Researcher: The lysine that carries biotin lies within the site on our target, the bacterial biotin carboxyl carrier protein of acetyl-CoA carboxylase.

The target sequence is MKEEDLLKKLVQFMKEEGLLELEIRRWGRHIRIVRGHTKPSPTTPREEEPQELPRTEDNLYTIKAPMVGMFYRAPGPGAEPFVREGDRVRVGQTVCIIEAMKIMNEIESEVDGTIVEVLAENAQPVEYGQELFLVRLD

The starting binder, a nanobody, is EVQLVESGGGLVQAGGSLRLSCAASGFVFSDDIFGWYRQAPGKQRVVVASIFSRGSTYYPDSVKGRFTISRDNAKNTVYLQMNSLKPEDTAVYYCAKMDGSDPDEVHWGQGTQVTVSS

The two are predicted to dock like this:
Amino acid sequence: MKEEDLLKKLVQFMKEEGLLELEIRRWGRHIRIVRGHTKPSPTTPREEEPQELPRTEDNLYTIKAPMVGMFYRAPGPGAEPFVREGDRVRVGQTVCIIEAMKIMNEIESEVDGTIVEVLAENAQPVEYGQELFLVRLD
Amino acid sequence: EVQLVESGGGLVQAGGSLRLSCAASGFVFSDDIFGWYRQAPGKQRVVVASIFSRGSTYYPDSVKGRFTISRDNAKNTVYLQMNSLKPEDTAVYYCAKMDGSDPDEVHWGQGTQVTVSS
């Protein structure tokens, strides 16, 4: 695709969504577009967890990344996530996958409990030991 | 605007093989995630293969060992090689794409029919 065609599509997208700034960083490509001084409509925040912290450390467990890689919540584009906030999980149940060095690694829950929060973002890199899920133990 | 066009479907006898192609155009990047799905009449659309941003793949047990997803980034094309086909594989097959940097946006093709006869 011609660079001009790409830029036109990006600008049109920004206009339709009311964005003031768009930045894309990919392998050797860095595109940043800043529109003029126009305030977009307020973005409604996505539903978030209650603002209070989860109570008590004695029944909470954090599932952490056992390796560096790309974190995915689902087995493919548009598929249902392996787990969602509020879901019950059992020992051995797949909760996500981490792609490392072209190897897909299914990450299993080490505990029985209920997912309180998904702490990592789909399709984003994670580090060794990074918190992935907060689980309330039974 | 991303467009996905599947091809390669058709009628094949049980035990046979077929290769589906998904030609992608528009904003397509080498770290985009692709999947193949199928939907039999009266059934939910289900994943049968995925290829992730670093090239790792996923297959459900029902097709593991028989189906292979691959991609050719130079052609912006994703393939599904289907071997040892069974009548149960009869379905409309769809290609899907997710942007590696915007996981909330999923693009779907129009589908291609695969019919496996006894």

Modeller: All structures and binding effects here come from evaluating computer-built complexes, not from measurement. Numbering is sequential along each chain, with no antibody scheme.

Researcher: What happens with tyrosine in place of Ser50 and histidine in place of Arg54, in the binder's CDR2?

Modeller: This design is far less likely to bind, by the model, so the starting sequence remains the incumbent. Binder Ser50 hydrogen-bonds to the backbone of target Pro75, while Arg54 lies against target Met70 and Glu99. A ring may not fit where serine sits, but the variant has no reliable placement to inspect.

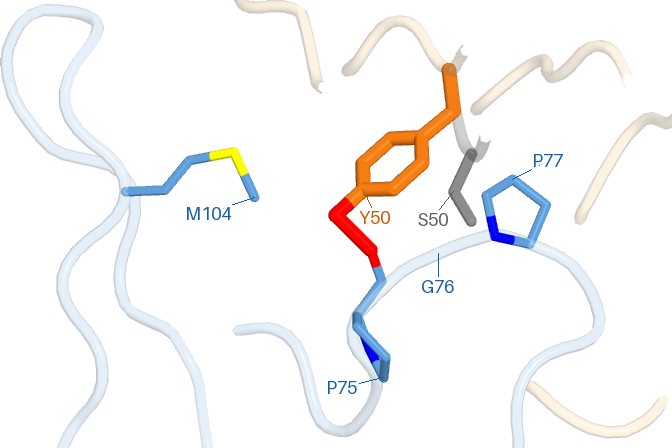
Tyrosine in place of Ser50, with the old side chain gray, the new one orange, and target Pro75, Gly76, Pro77 and Met104 blue. Throughout, dashed lines are the polar contacts of just the one model drawn; the text follows the consensus of the predictions, so the two can differ.

Researcher: And glutamate in place of Asp31 in CDR1, with asparagine in place of Ser53 in CDR2?

Modeller: Predicted affinity is lower. Neither acid at binder position 31 makes a lasting contact. Asn53 keeps serine's hydrogen bond to target Tyr72 but stops bonding to target Glu99, as do the backbones of binder Arg54 and Gly55. A looser hold on that glutamate probably explains the loss.

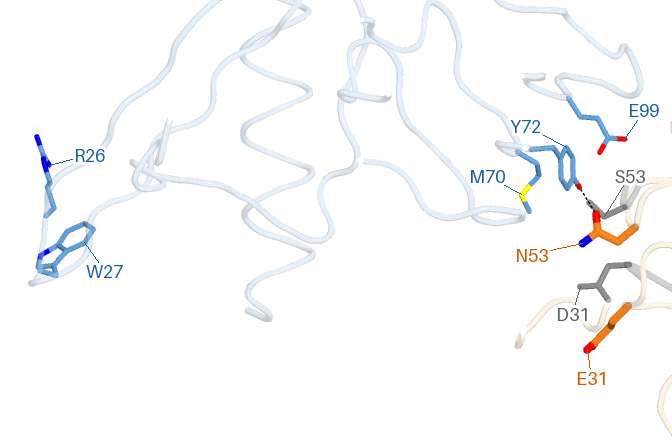
Asparagine in place of Ser53 and glutamate in place of Asp31, with target Trp27, Tyr72 and Glu99.

Researcher: What about histidine in place of Ser50 and phenylalanine in place of Tyr58, both in CDR2?

Modeller: That is a large predicted loss. The edits remove the serine hydroxyl that bonds to target Pro75 and the hydroxyl of a ring resting on target Pro75 and Met104. No dependable complex emerges, so their effects cannot be separated.

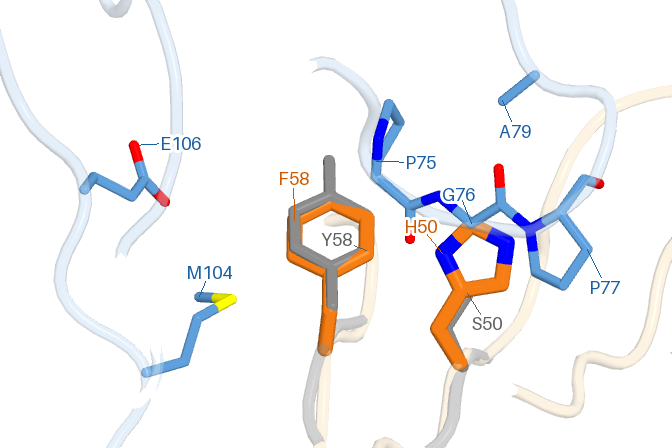
Histidine in place of Ser50 and phenylalanine in place of Tyr58, overlaid on the earlier pose with target Pro75 and Met104.

Researcher: Phenylalanine in place of Ile33 in CDR1, with serine in place of Phe52 in CDR2?

Modeller: The design is predicted to bind more weakly. Binder Phe33 keeps isoleucine's contacts with target Tyr72 and Pro77 and adds Met104. Binder Ser52 bonds to target Glu99 but gives up the ring's packing against Tyr72, Pro75 and Ile97. The binder shifts, and its Ser53 loses hydrogen bonds to target Tyr72 and Glu99. The new contacts apparently cannot compensate.

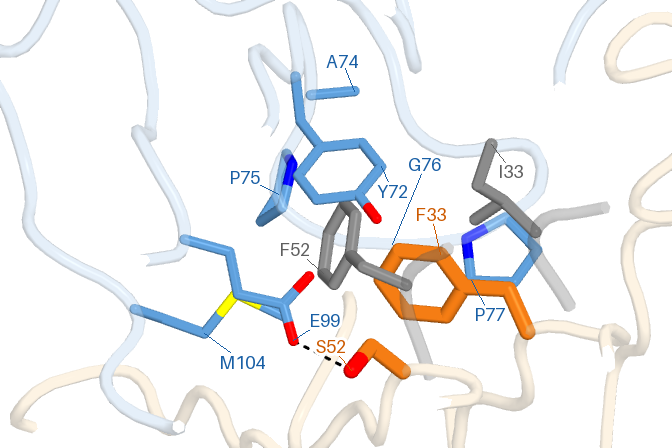
Serine in place of Phe52 and phenylalanine in place of Ile33, with target Tyr72, Pro75, Pro77 and Glu99.

Researcher: How about glycine in place of Ser56 and glutamate in place of Thr57, in CDR2?

Modeller: This design is predicted to bind more tightly and becomes the incumbent. Binder Gly56 keeps the backbone hydrogen bond to target Glu99, shedding serine's side-chain bond and its packing against Glu99, Lys102, Ile103 and Met104. Binder Glu57 grazes target Met104, as threonine does, and also Lys102. Glycine may ease the turn, or the acid may complement the lysine's charge.

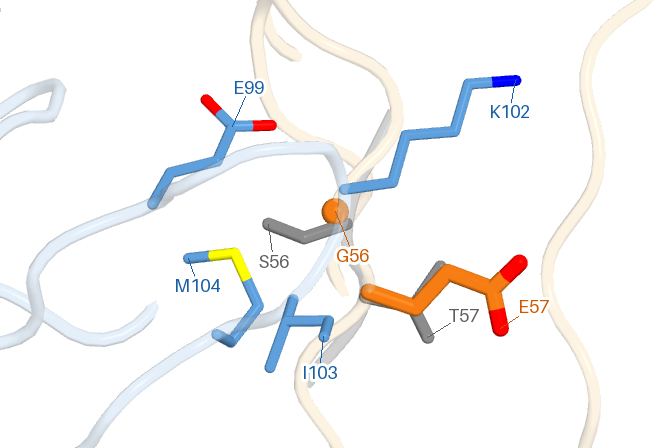
Glycine in place of Ser56 and glutamate in place of Thr57, with target Glu99, Lys102 and Met104.

Researcher: From there, tryptophan in place of Phe29 and lysine in place of Ile33, in CDR1?

Modeller: Binding is much less likely, by the model. In the incumbent, Phe29 touches target Trp27, and Ile33 sits against target Tyr72 and Pro77. A charge may suit those rings poorly, though the variant's position is too uncertain to tell.

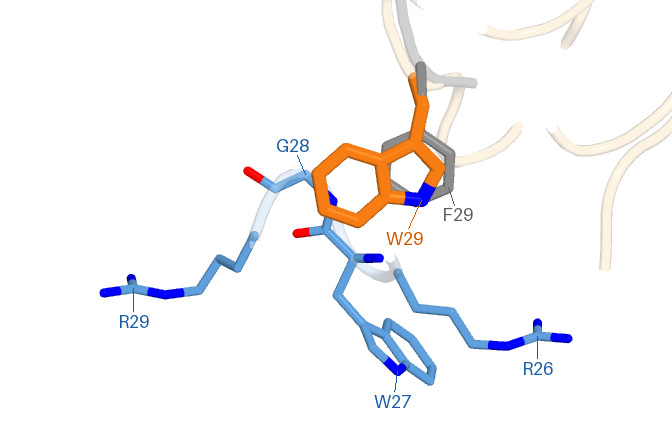
Tryptophan in place of Phe29, overlaid on the earlier pose with target Arg26, Trp27 and Arg29.

Researcher: Isoleucine in place of Arg54, with valine in place of Gly56?

Modeller: The pair is predicted to destabilize the complex. Binder Ile54 still holds target Glu99 but lacks arginine's contact with Met70. Binder Val56 restores packing like serine's, while neighbouring Gly55 loses its backbone bond to target Glu99. Branched side chains may strain this turn.

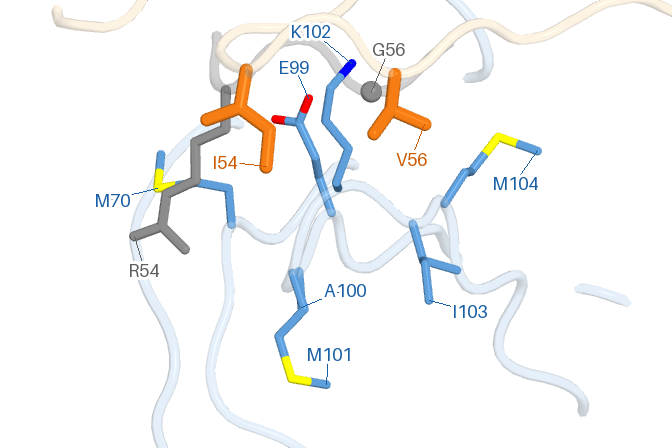
Isoleucine in place of Arg54 and valine in place of Gly56, with target Met70, Glu99 and Lys102.

Researcher: In CDR3, what about serine in place of Met98 and histidine in place of Gly100?

Modeller: Predicted affinity is higher, and both edits carry forward. Binder Ser98 only brushes target Pro77, where methionine packs, but His100 reaches target Met70, whereas glycine merely skims Ala123. The added reach may outweigh the lost packing, although neither edit is seen alone.

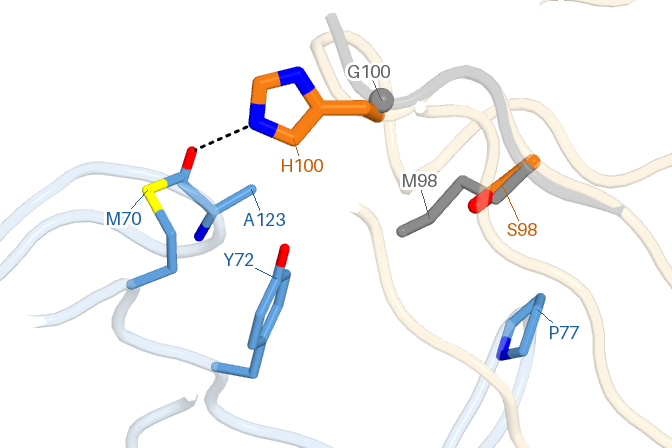
Histidine in place of Gly100 and serine in place of Met98, with the old binder overlaid on the new pose beside target Met70, Pro77 and Ala123.

Researcher: And methionine in place of both His100 and Pro103, in the same loop?

Modeller: That is a predicted gain, making this design the incumbent. Binder Met100 trades histidine's contact with target Met70 for Tyr72 and Ala123. Binder Met103 rests on target Ala123, as proline does. Flexible, nonpolar side chains plausibly fit well around that aromatic ring and methyl group.

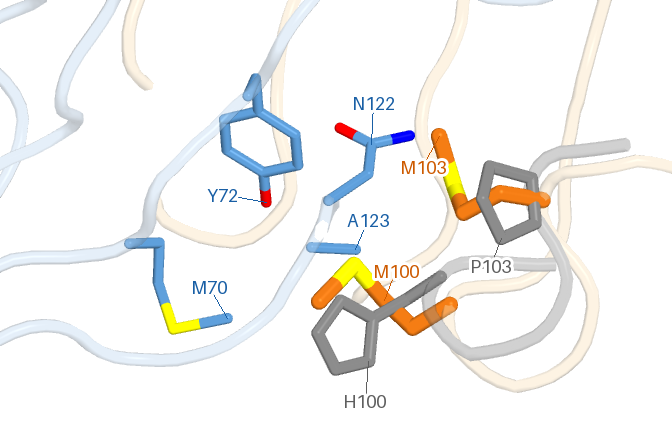
Methionine in place of His100 and Pro103, with target Met70, Tyr72 and Ala123.

Researcher: Proline in place of Gly55 in CDR2, with serine in place of Ala96 in CDR3?

Modeller: This is predicted to bind more weakly. Binder Ser96 bonds to the backbone of target Pro77, which alanine hardly reaches. Binder Pro55 meets target Lys102 but loses glycine's backbone bond to Glu99. Proline has no amide hydrogen to donate, which may be the deciding cost.

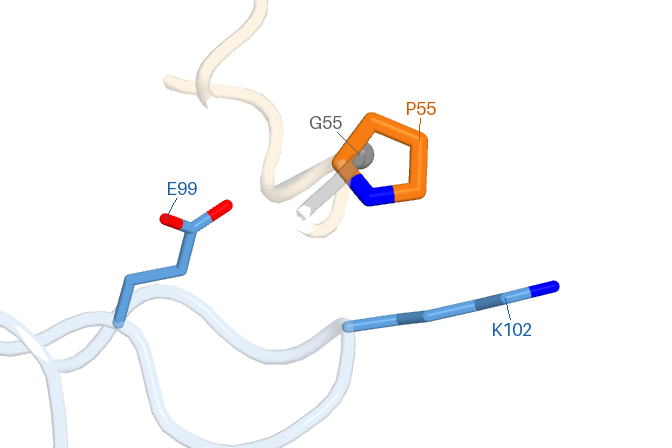
Proline in place of Gly55, with the old binder overlaid on the new pose beside target Glu99 and Lys102.

Researcher: What of alanine in place of Gly35 in CDR1 and aspartate in place of Ala96?

Modeller: Predicted affinity is far lower. Both original residues just graze target Pro77. Binder Ala35 now presses against it, and Asp96 bonds to the backbone of target Gly78. However, the binder shifts, its Met100 leaves target Tyr72, and both CDR3 methionines leave target Ala123. There may be little room for added bulk or charge here.

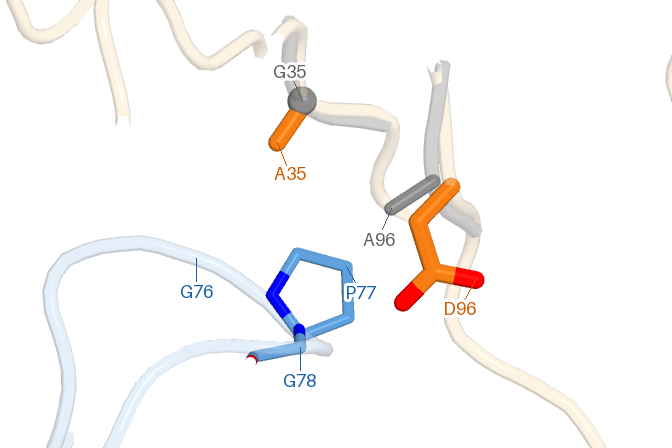
Alanine in place of Gly35 and aspartate in place of Ala96, with the old binder overlaid on the new pose beside target Gly76, Pro77 and Gly78.

Researcher: Tyrosine in place of Ile33, with tryptophan in place of Tyr58?

Modeller: Together they are predicted to destabilize the complex greatly. Binder Tyr33 keeps isoleucine's packing and adds bonds to the backbone of target Ala74 and Gly76. Binder Trp58 stays on target Pro75, exchanging Phe82 for Ile97 and a bond to Glu106. Losses elsewhere may matter more: binder Phe52 leaves target Ile97, binder Met100 leaves target Tyr72, and binder Ser53 loses its bond to target Glu99.

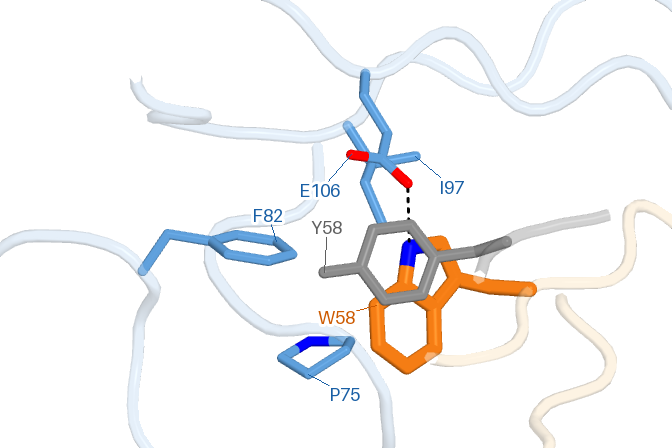
Tryptophan in place of Tyr58, with target Pro75, Phe82, Ile97 and Glu106.

Researcher: How about tyrosine in place of Arg54 and tryptophan in place of Met100?

Modeller: The predicted loss is large. Binder Tyr54 preserves arginine's contacts, but Trp100 loses target Tyr72 and scarcely meets Ala123. The binder moves, and its Ser53 loses the bond to target Glu99. The rigid indole may be unable to settle where methionine does.

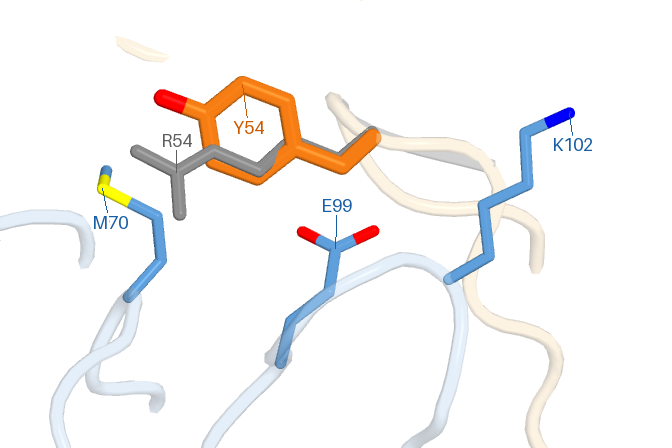
Tyrosine in place of Arg54, with the old binder overlaid on the new pose beside target Met70, Glu99 and Lys102.

Researcher: Phenylalanine in place of Ser50, with methionine in place of Ser98?

Modeller: By the model, this design is far less likely to bind. It has no trustworthy placement, and phenylalanine cannot supply serine's bond to target Pro75. Since earlier incumbents accommodate Met98, suspicion falls on binder position 50, where every ring tried accompanies the same result.

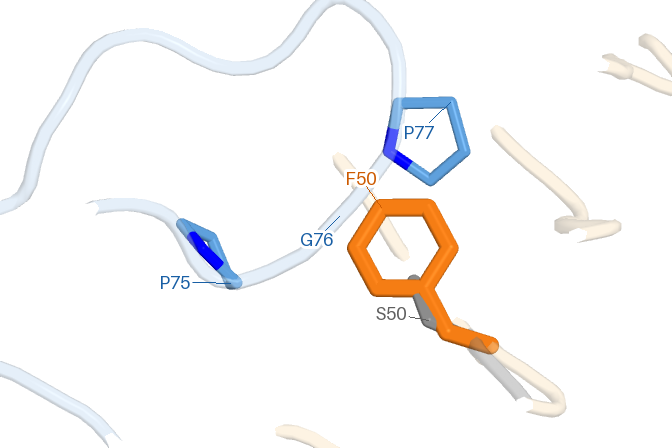
Phenylalanine in place of Ser50, with target Pro75, Gly76 and Pro77.

Researcher: And valine in place of Phe34 in CDR1, with glycine in place of Ser98?

Modeller: It is predicted to bind much more weakly. Both positions only skim target Pro77 before and after, so their own contacts do not explain it. Binder Met100 moves from target Ala123 toward the Pro77 loop, and binder Ser53 loses its bonds to target Tyr72 and Glu99, suggesting an indirect effect on loop shape.

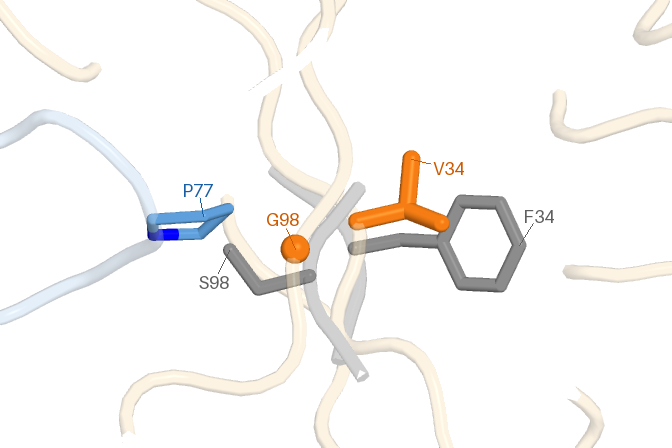
Valine in place of Phe34 and glycine in place of Ser98, with target Pro77.

Researcher: What about histidine in place of Phe34 and leucine in place of Met103?

Modeller: Predicted affinity is about unchanged, and the incumbent stays. Binder His34 grazes target Pro77 as phenylalanine does. Binder Leu103 keeps the contact with target Ala123, although binder Met100 loses its own. Leucine seems a reasonable nonpolar substitute.

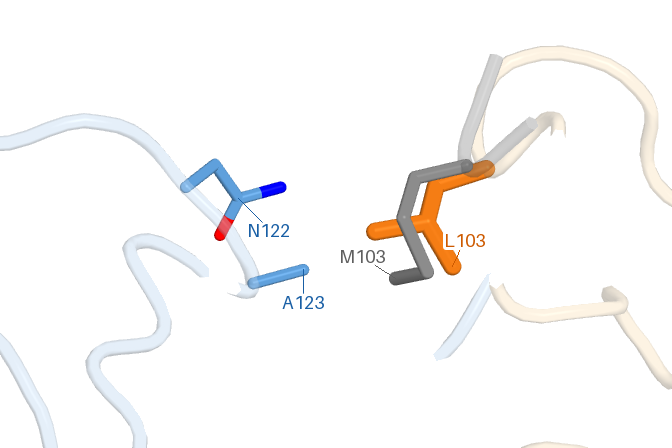
Leucine in place of Met103, with target Asn122 and Ala123.

Researcher: Which design is best overall?

Modeller: The incumbent, carrying Gly56, Glu57, Ser98, Met100 and Met103, is predicted to bind far more tightly than the start, with a confidently modelled interface.

Its sequence is EVQLVESGGGLVQAGGSLRLSCAASGFVFSDDIFGWYRQAPGKQRVVVASIFSRGGEYYPDSVKGRFTISRDNAKNTVYLQMNSLKPEDTAVYYCAKSDMSDMDEVHWGQGTQVTVSS

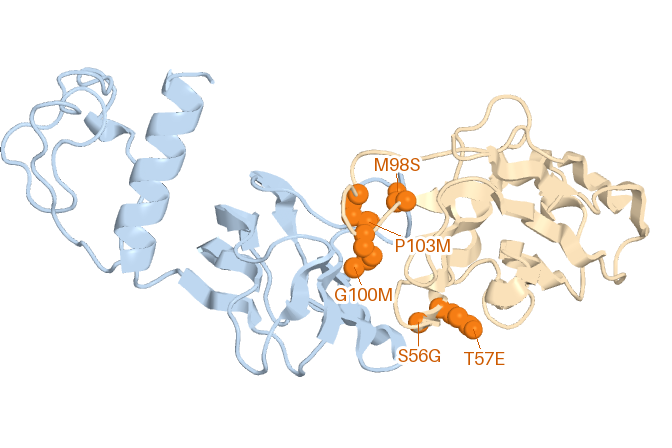
The final complex, with the target pale blue, the binder pale orange and the side chains that differ from the start as orange spheres.

Researcher: So what does this target want from a binder?

Modeller: The predictions favor a CDR2 turn that holds target Glu99 through the backbones of binder Arg54, Gly55 and Gly56, with Ser53 bonding to both target Glu99 and Tyr72. At the target's Pro75 to Ala79 loop, they favor hydroxyls that bond to backbone, supplied by binder Ser50 and framework Tyr37, with nonpolar packing from binder Ile33, Val47 and Val106.

The binder's aromatic Phe52 and Tyr58 cover target Pro75 and nearby hydrophobic residues. Flexible, nonpolar side chains at binder positions 100 and 103 appear to suit the patch formed by target Tyr72 and Ala123.

Because the edits come in pairs, individual preferences remain inferences. The predictions argue against rings at binder position 50, aromatic or charged residues at 33, proline at 55, tryptophan at 100, and enlarging 35 and 96 together. Above all, they disfavor adding contacts at the expense of the bonds from binder Ser53 and Gly55 to target Glu99.